Side-chain changes in a minibinder against a glyoxalase-like domain protein

The surface covered by this binder is a largely helical patch on a glyoxalase-like domain protein from Stappiaceae. Isoleucine, cysteine and phenylalanine side chains give it a nonpolar character, with acidic and basic residues alongside them. The binder, a miniprotein of 74 residues, met this patch mainly through its first two helices. Every structure and outcome described here reflects a computed view of the interface, and none was measured in a lab.

Target sequence: MSTHDLDTMQNTQPTVAISLSRIILYVRDVDISACFYSFFFGFKVVRTPTDRLTELVPENGGAHLLLHRAGKAQKLGQASVKLVFDVEDVQAFRKEANKKGLKFGPVHKADGYSFSNAKDPDGNSVQVSSRAYRDQDKGK

Starting binder sequence: SAEEFLIGKSKENFRAMDRILDVWDDYTPGERKAWGEPMIQILKVILEEHPDHPVLQATGRRLLPEFQAAVAAD

The predicted pose of the binder on its target:
């Protein structure tokens, strides 16, 4: 019997220690989406021979994306959700991304932060936002 | 090193682009134009950022005109 197992099992961890760790994206072409997210958002592309999904691993923490090839008749880009990426300077990110071919829309101002929206190759909504860096954290 | 990590990512992107071209005829004309332009921009940026890397230059200069021709085709 390993003492390591007893250590782990004796912890009184909260029963709510679960997380939203992975999002499955249905895509028309896995390689196109992998190139898109790897190039513009820094994901590492991981394929495992026994896995039917391609995993996009974030470089700086955050949720993983799992790419699932969609059926030929499946309509894509219909979800009422956005993938939000934290950036400190939205205008700088937008300027560089626009120059590299990803067209972000206008920079919108909110209370203490900015954001801008774009679409991935299948029409899924992506956003860059400075909400994680709002000034109210500096007042503490 | 950070330079070796970025070079590795670029090589992975090029392998994915080869696979995209292998099945290019399976896409609609609209898909080819919408997806080809971002691939062209990615290729141009990689070629500009790694001017002295012979493998990236050789592969990228082969792939770029293939995507450019695919986008230009009606």
């Amino acid at each position: 019997m390993s003492t390591h197992d007893l250590d782990t099992m004796q912890n009184t961890q909260p029963t709510v220690a679960i997380s939203l760790s992975r999002i499955i994206l249905y895509v028309r072409d896995v390689d196109i989406s992998a190139c898109f997210y790897s190039f513009f958002f820094g994901f590492k592309v991981v394929r495992t021979p026994t896995d039917r999904l391609t995993e996009l691993v974030p470089e700086n923490g955050g949720a993983h994306l799992l790419l699932h090839r969609a059926g030929k008749a499946q309509k894509l880009g219909q979800a009422s959700v956005k993938l939000v990426f934290d950036v400190e300077d939205v205008q700088a990110f937008r300027k560089e991304a626009n120059k590299k071919g990803l067209k972000f829309g206008p920079v919108h101002k909110a209370d203490g932060y900015s954001f801008s929206n774009a679409k991935d190759p299948d029409g899924n909504s992506v956003q860059v936002s400075s909400r994680a860096y709002r000034d109210q954290d500096k007042g503490k | 090193s950070a330079e070796e990590f970025l070079i590795g990512k670029s090589k992975e992107n090029f392998r994915a682009m080869d696979r995209i071209l292998d099945v290019w005829d399976d896409y609609t004309p609209g898909e080819r134009k919408a997806w080809g332009e971002p691939m062209i921009q990615i290729l141009k940026v990689i070629l500009e950022e790694h001017p002295d890397h012979p493998v990236l230059q050789a592969t990228g200069r082969r792939l770029l005109p293939e995507f450019q021709a695919a986008v230009a085709a009606d």

Each design was made from the running best and compared with it, beginning with the starting binder. Target residues are marked as such, and all others belong to the binder.

The first design carried W35→Y in helix 2. The tryptophan lay against target R28, I32 and P121 and formed a hydrogen bond to the backbone of that proline. When we introduced the change, we saw much tighter predicted binding. The tyrosine stayed on target I32 and P121 and made a hydrogen bond to target D122 instead. Its smaller ring may have fitted this site more comfortably, and the design became the running best.

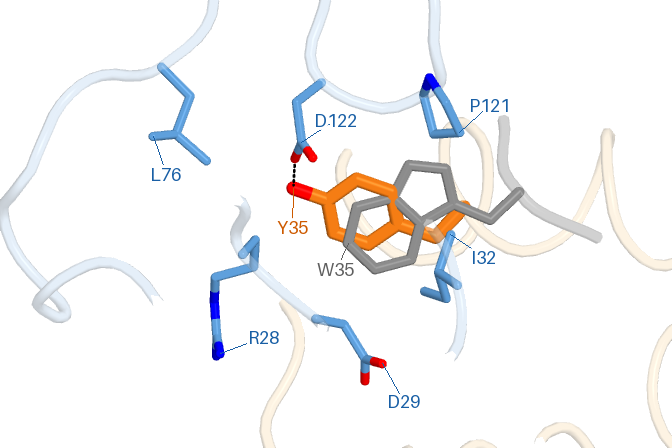
W35→Y, with the old side chain in gray, the new one in orange, and target residues including R28, I32, P121 and D122 in blue. These views use one predicted model apiece and draw its polar contacts as dashes; the text counts only contacts that most of the models share.

Y35→F removed the hydroxyl through which the tyrosine bonded to target D122. With this change, the modelled hold on the target was essentially unchanged. The phenylalanine rested on target R28, I32 and P121, and binder E31 also reached target R28. The ring therefore seemed to matter more than the hydrogen bond. Y35 stayed in the running best.

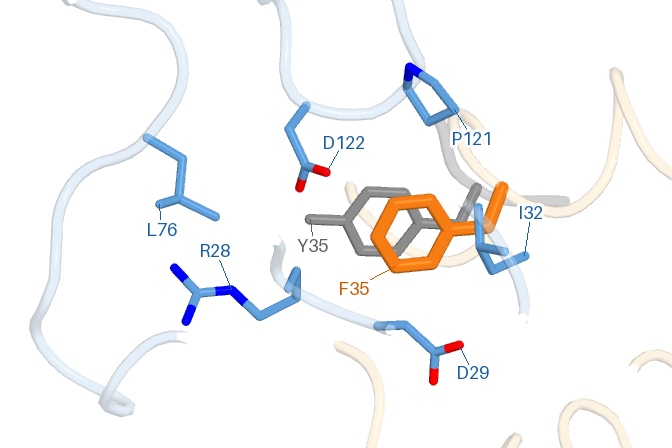
Y35→F beside target R28, I32, P121 and D122.

Y35→E put an acid in place of the ring that covered target I32 and P121. Honestly, this mutant looked like a large step backward in the prediction. It could not be placed reliably on the target, so there were no new contacts to read. A carboxylate would probably be costly to bury against those nonpolar side chains.

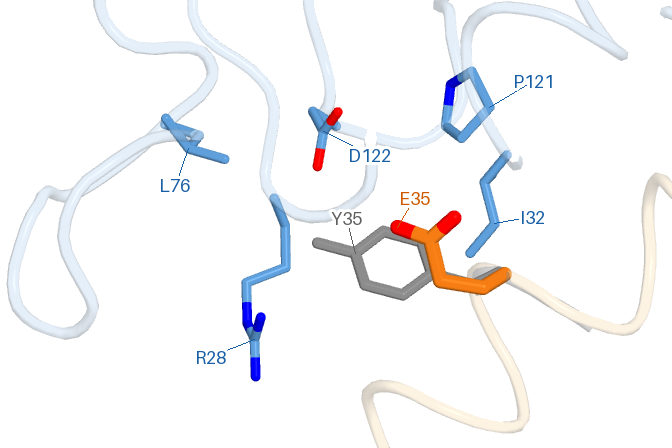
Y35→E laid onto the earlier design's pose, near target R28, I32, P121 and D122.

In helix 1, R19→Y replaced an arginine that leaned on target D31 and formed a salt bridge with it, while also lying near the positive charge of target R47. Once tyrosine was introduced, predicted binding was far looser. No dependable binding arrangement emerged. Losing the salt bridge likely cost more than any relief from charge repulsion could repay.

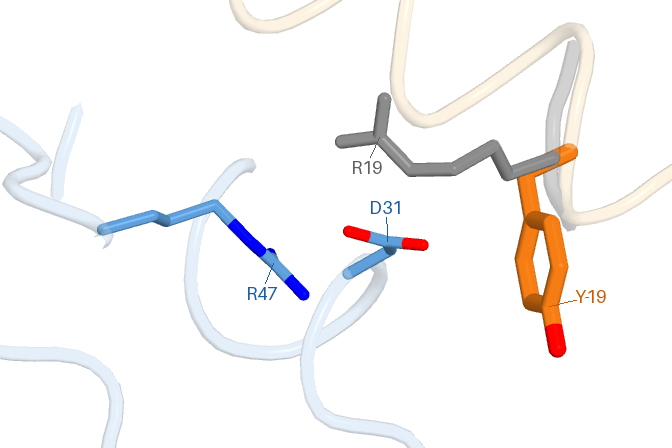
R19→Y laid onto the earlier design's pose, with target D31 and R47.

V45→L lengthened a helix 2 side chain that sat against target F39 and K100. With leucine there, the computed hold loosened sharply, and the binder's position became uncertain. Both residues are nonpolar, so the likely difficulty was too little room for the longer one.

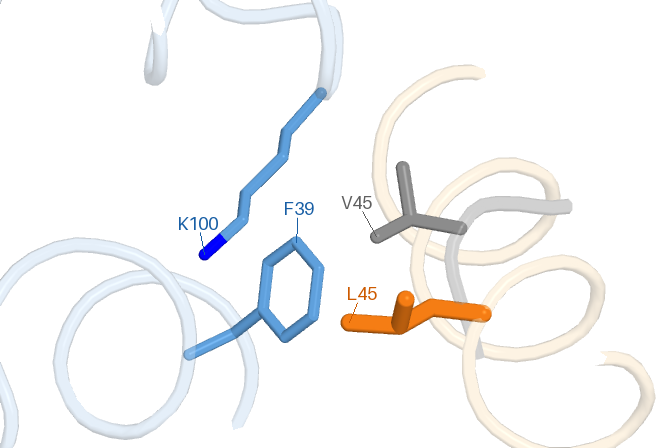
V45→L beside target F39 and K100.

M17→R altered a helix 1 methionine that only grazed target C35. The mutant looked like a major setback for predicted binding and gave no trustworthy complex. Arginine may have brought a charge into nonpolar surroundings, or disturbed the packing between the binder's own helices.

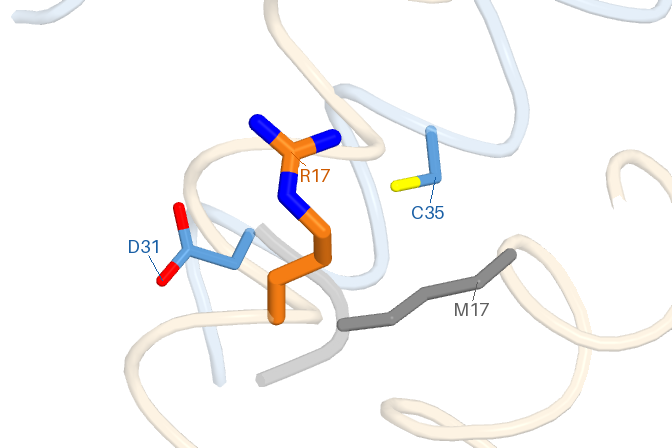
M17→R laid onto the earlier design's pose, near target D31 and C35.

I42→Y exchanged a helix 2 isoleucine that rested on target F39. When the tyrosine went in, we saw much weaker modelled binding, with no settled placement of the binder. A large ring with a polar tip probably could not be accommodated where the two helical surfaces met.

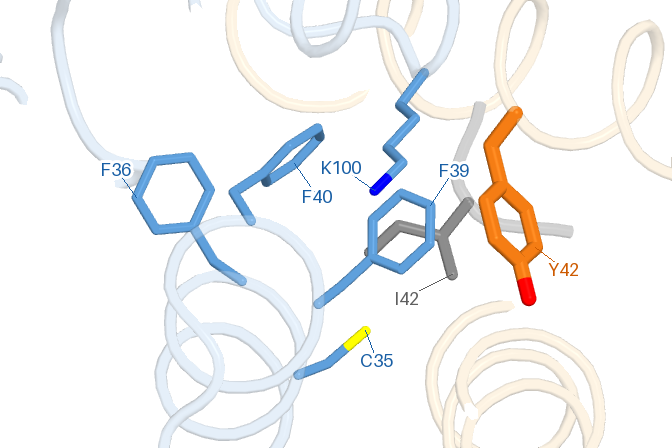
I42→Y among target C35, F36, F39, F40 and K100.

Y35→M put a flexible nonpolar chain where the ring touched target I32 and P121 and bonded to target D122. With methionine, the predicted hold slackened greatly. The new residue met target R28 and I32, and binder E31 touched target R28, but the links to target P121 and D122 were gone. Nonpolar character alone seemed insufficient without the flat ring shared by tyrosine and phenylalanine.

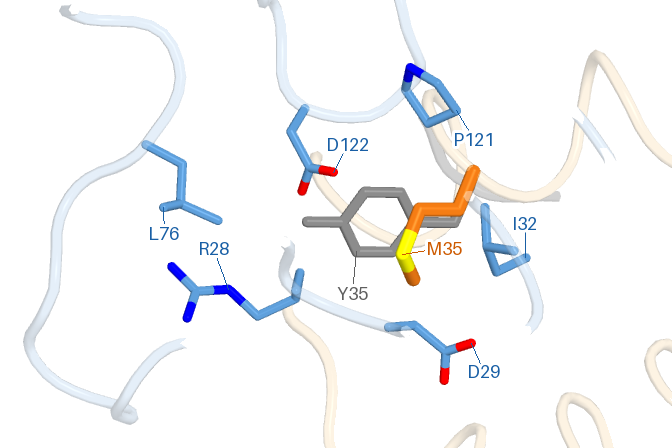
Y35→M beside target R28, I32, P121 and D122.

R19→K kept a positive charge at the position that paired with target D31. Frankly, the mutant looked far worse in the prediction, and its contacts could not be assigned with confidence. Since tyrosine had also fared badly, the site may depend on arginine's reach and its broad guanidinium group, which pairs well with a carboxylate.

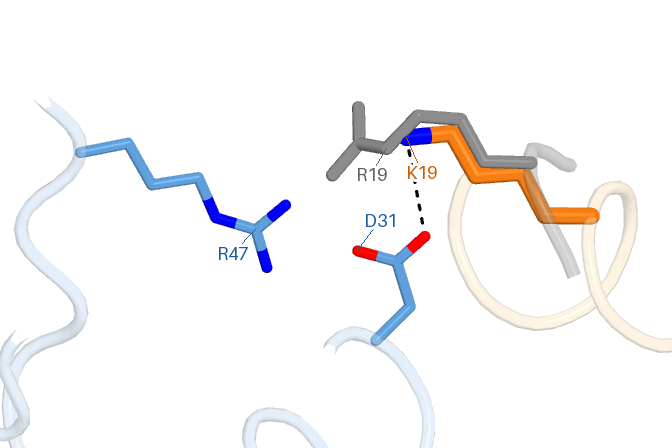
R19→K with target D31 and R47.

S10→R changed a helix 1 serine that had no consistent contact with the target. When we introduced arginine, predicted binding became much tighter. The new side chain reached target F39, binder I46 settled against the same ring, and binder E49 no longer sat close to the like-charged target E96. Fuller coverage of the phenylalanine plausibly helped, as may the eased repulsion. The running best now carried W35→Y/S10→R.

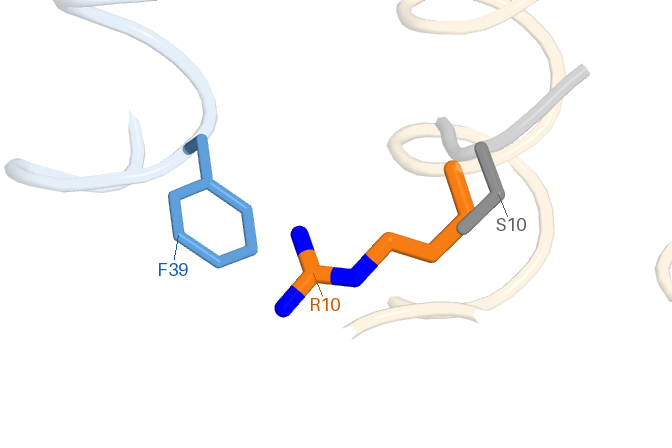
S10→R beside target F39.

R10→Y swapped the arginine lying on target F39 for an aromatic residue. With this change, the modelled hold loosened. The tyrosine found no lasting contact, K9 lost its hydrogen bond to the backbone of target G42 and its salt bridge to target E59, and Y35 left target R28. New contacts from N13 to target S38, R19 to target R47 and Y35 to target D29 apparently did not compensate. Arginine's long, flexible chain seemed to reach the phenylalanine in a way that neither serine nor tyrosine could, and R10 was kept.

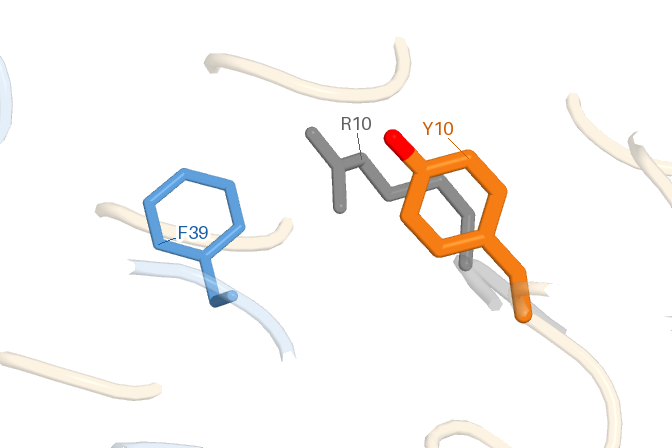
R10→Y beside target F39.

Y35→D placed a short acid where, in the running best, the tyrosine touched target R28, I32 and P121 and bonded to target D122. The mutant looked like a severe loss of predicted binding, and no reliable pose was found. Like glutamate, aspartate removed the ring and probably put a negative charge uncomfortably close to target D122.

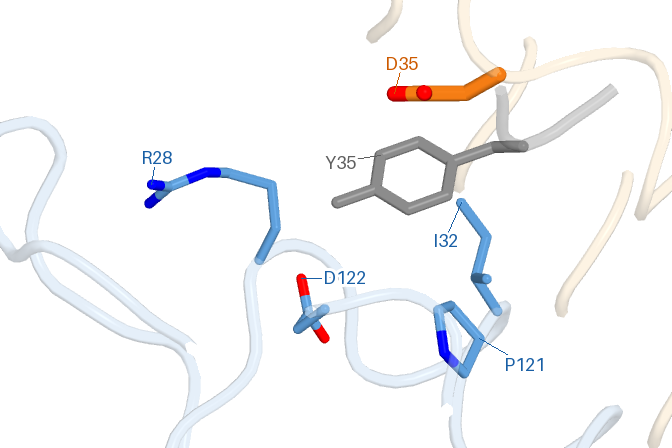
Y35→D laid onto the earlier design's pose, near target R28, I32, P121 and D122.

P38→L replaced a helix 2 proline that made no regular contact with the target. On introducing leucine, we saw tighter computed binding. L38 lay against target F40, while N13 gained a hydrogen bond to target S38 and Q41 gained one to the backbone of target K100. Y35 picked up target D29 and gave up target R28, P121 and D122. Leucine likely filled unused nonpolar space, and removing proline may also have made the helix more regular. The running best became W35→Y/S10→R/P38→L.

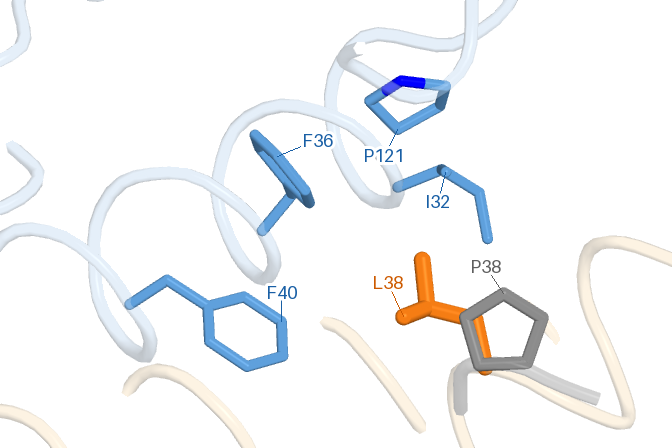
P38→L among target I32, F36, F40 and P121.

V45→A trimmed the valine that touched target F39 and K100. With alanine, the predicted hold was about the same. The smaller residue still met both partners, although Q41 lost its contacts with target K100. Set beside the leucine result, this suggested that the position tolerated shrinking more readily than growth. V45 was retained.

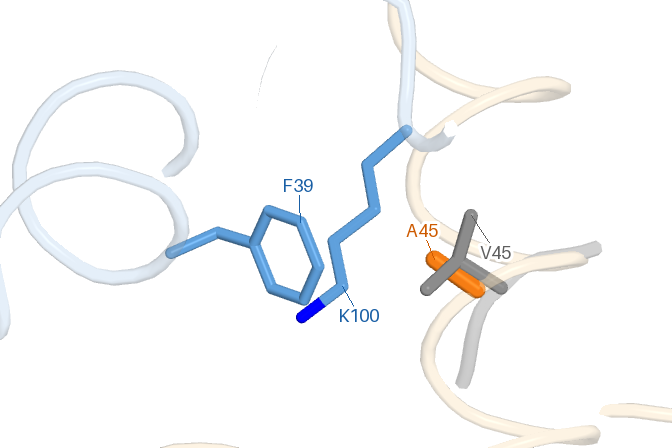
V45→A beside target F39 and K100.

I42→V shortened the isoleucine, which by then touched both target F39 and F40. Honestly, this mutant looked like a wash in the prediction. Valine kept only the contact with target F39, perhaps at little cost because L38 also covered target F40. The running best kept I42.

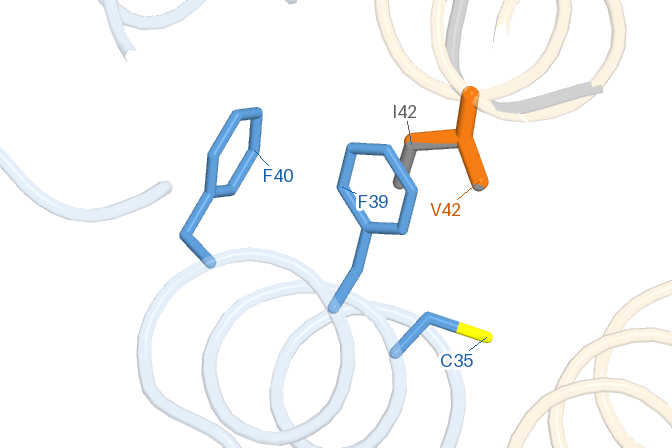
I42→V near target C35, F39 and F40.

D26→S removed a negative charge at the end of helix 1, where the aspartate had no stable partner on the target. When serine was introduced, predicted binding held steady. The serine found no partner either, which probably explained the indifference, and the change was not carried forward.

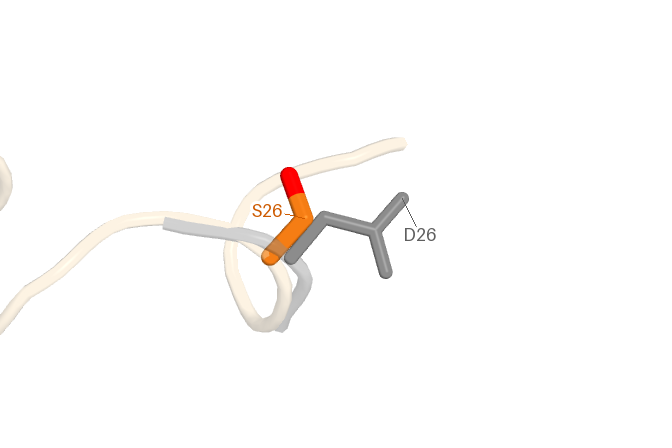
D26→S, with no target residue close enough to be drawn.

Q41→R altered a helix 2 glutamine that lay along target K100 and G101 and formed a hydrogen bond to the lysine's backbone. With arginine, the modelled hold stayed much as it was. The packing survived without the hydrogen bond, I42 traded target F40 for target C35, and Y35 lost target D29. The bond thus appeared dispensable, but with no gain from the change, Q41 remained.

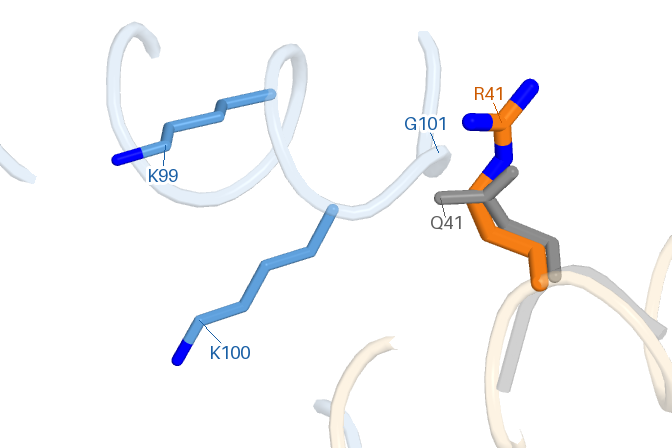
Q41→R beside target K99, K100 and G101.

D74→S changed the binder's C-terminal residue, which had no persistent contact with the target. The mutant looked neither better nor worse in the prediction. Serine also stayed clear of the target, presumably too distant to matter, and D74 was left in place.

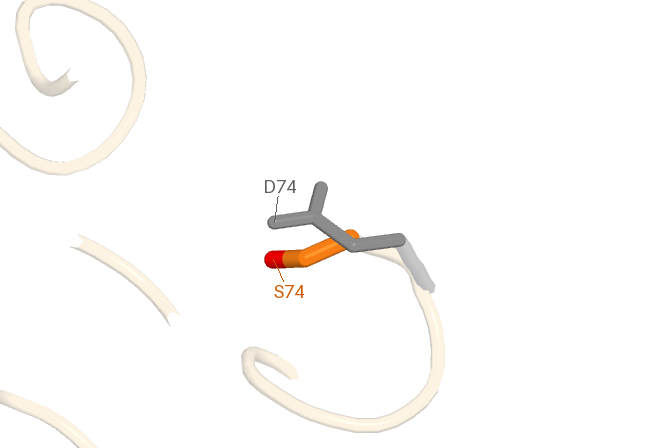
D74→S, with no target residue near enough to be shown.

The best design overall was W35→Y/S10→R/P38→L. It was predicted to bind far better than the starting binder, and its interface was modelled with confidence.

Final binder sequence: SAEEFLIGKRKENFRAMDRILDVWDDYTPGERKAYGELMIQILKVILEEHPDHPVLQATGRRLLPEFQAAVAAD

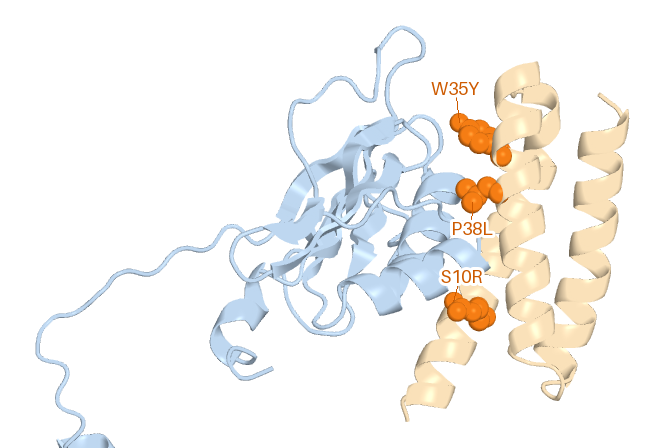
The whole final complex, with the target in pale blue, the binder in pale orange, and the side chains of W35→Y/S10→R/P38→L as orange spheres.

Taken together, the predictions favored a binder that covered target I32, C35, F39 and F40 with closely fitting side chains. In helix 2, that meant tyrosine or phenylalanine at position 35, leucine at 38 against target F40, isoleucine or valine at 42, and a small residue, valine or alanine, at 45. In helix 1, they favored arginine at 10 to reach target F39 and arginine at 19 to pair with target D31. Further polar contacts accompanied these in the final model, including K9 with target E59, E12 with target R47, Y27 with target D29 and E49 with target K100, although none of those positions was varied.

The predictions disfavored acids or methionine at 35, and tryptophan served much less well there than tyrosine. They also went against tyrosine at 42, leucine at 45, arginine at 17, serine or tyrosine at 10, and tyrosine or even lysine at 19. Swapping aspartate for serine away from the interface made little difference. The predicted gains came from adjusting the size of a ring and from extending side chains toward the target's phenylalanines at positions that had made no steady contact.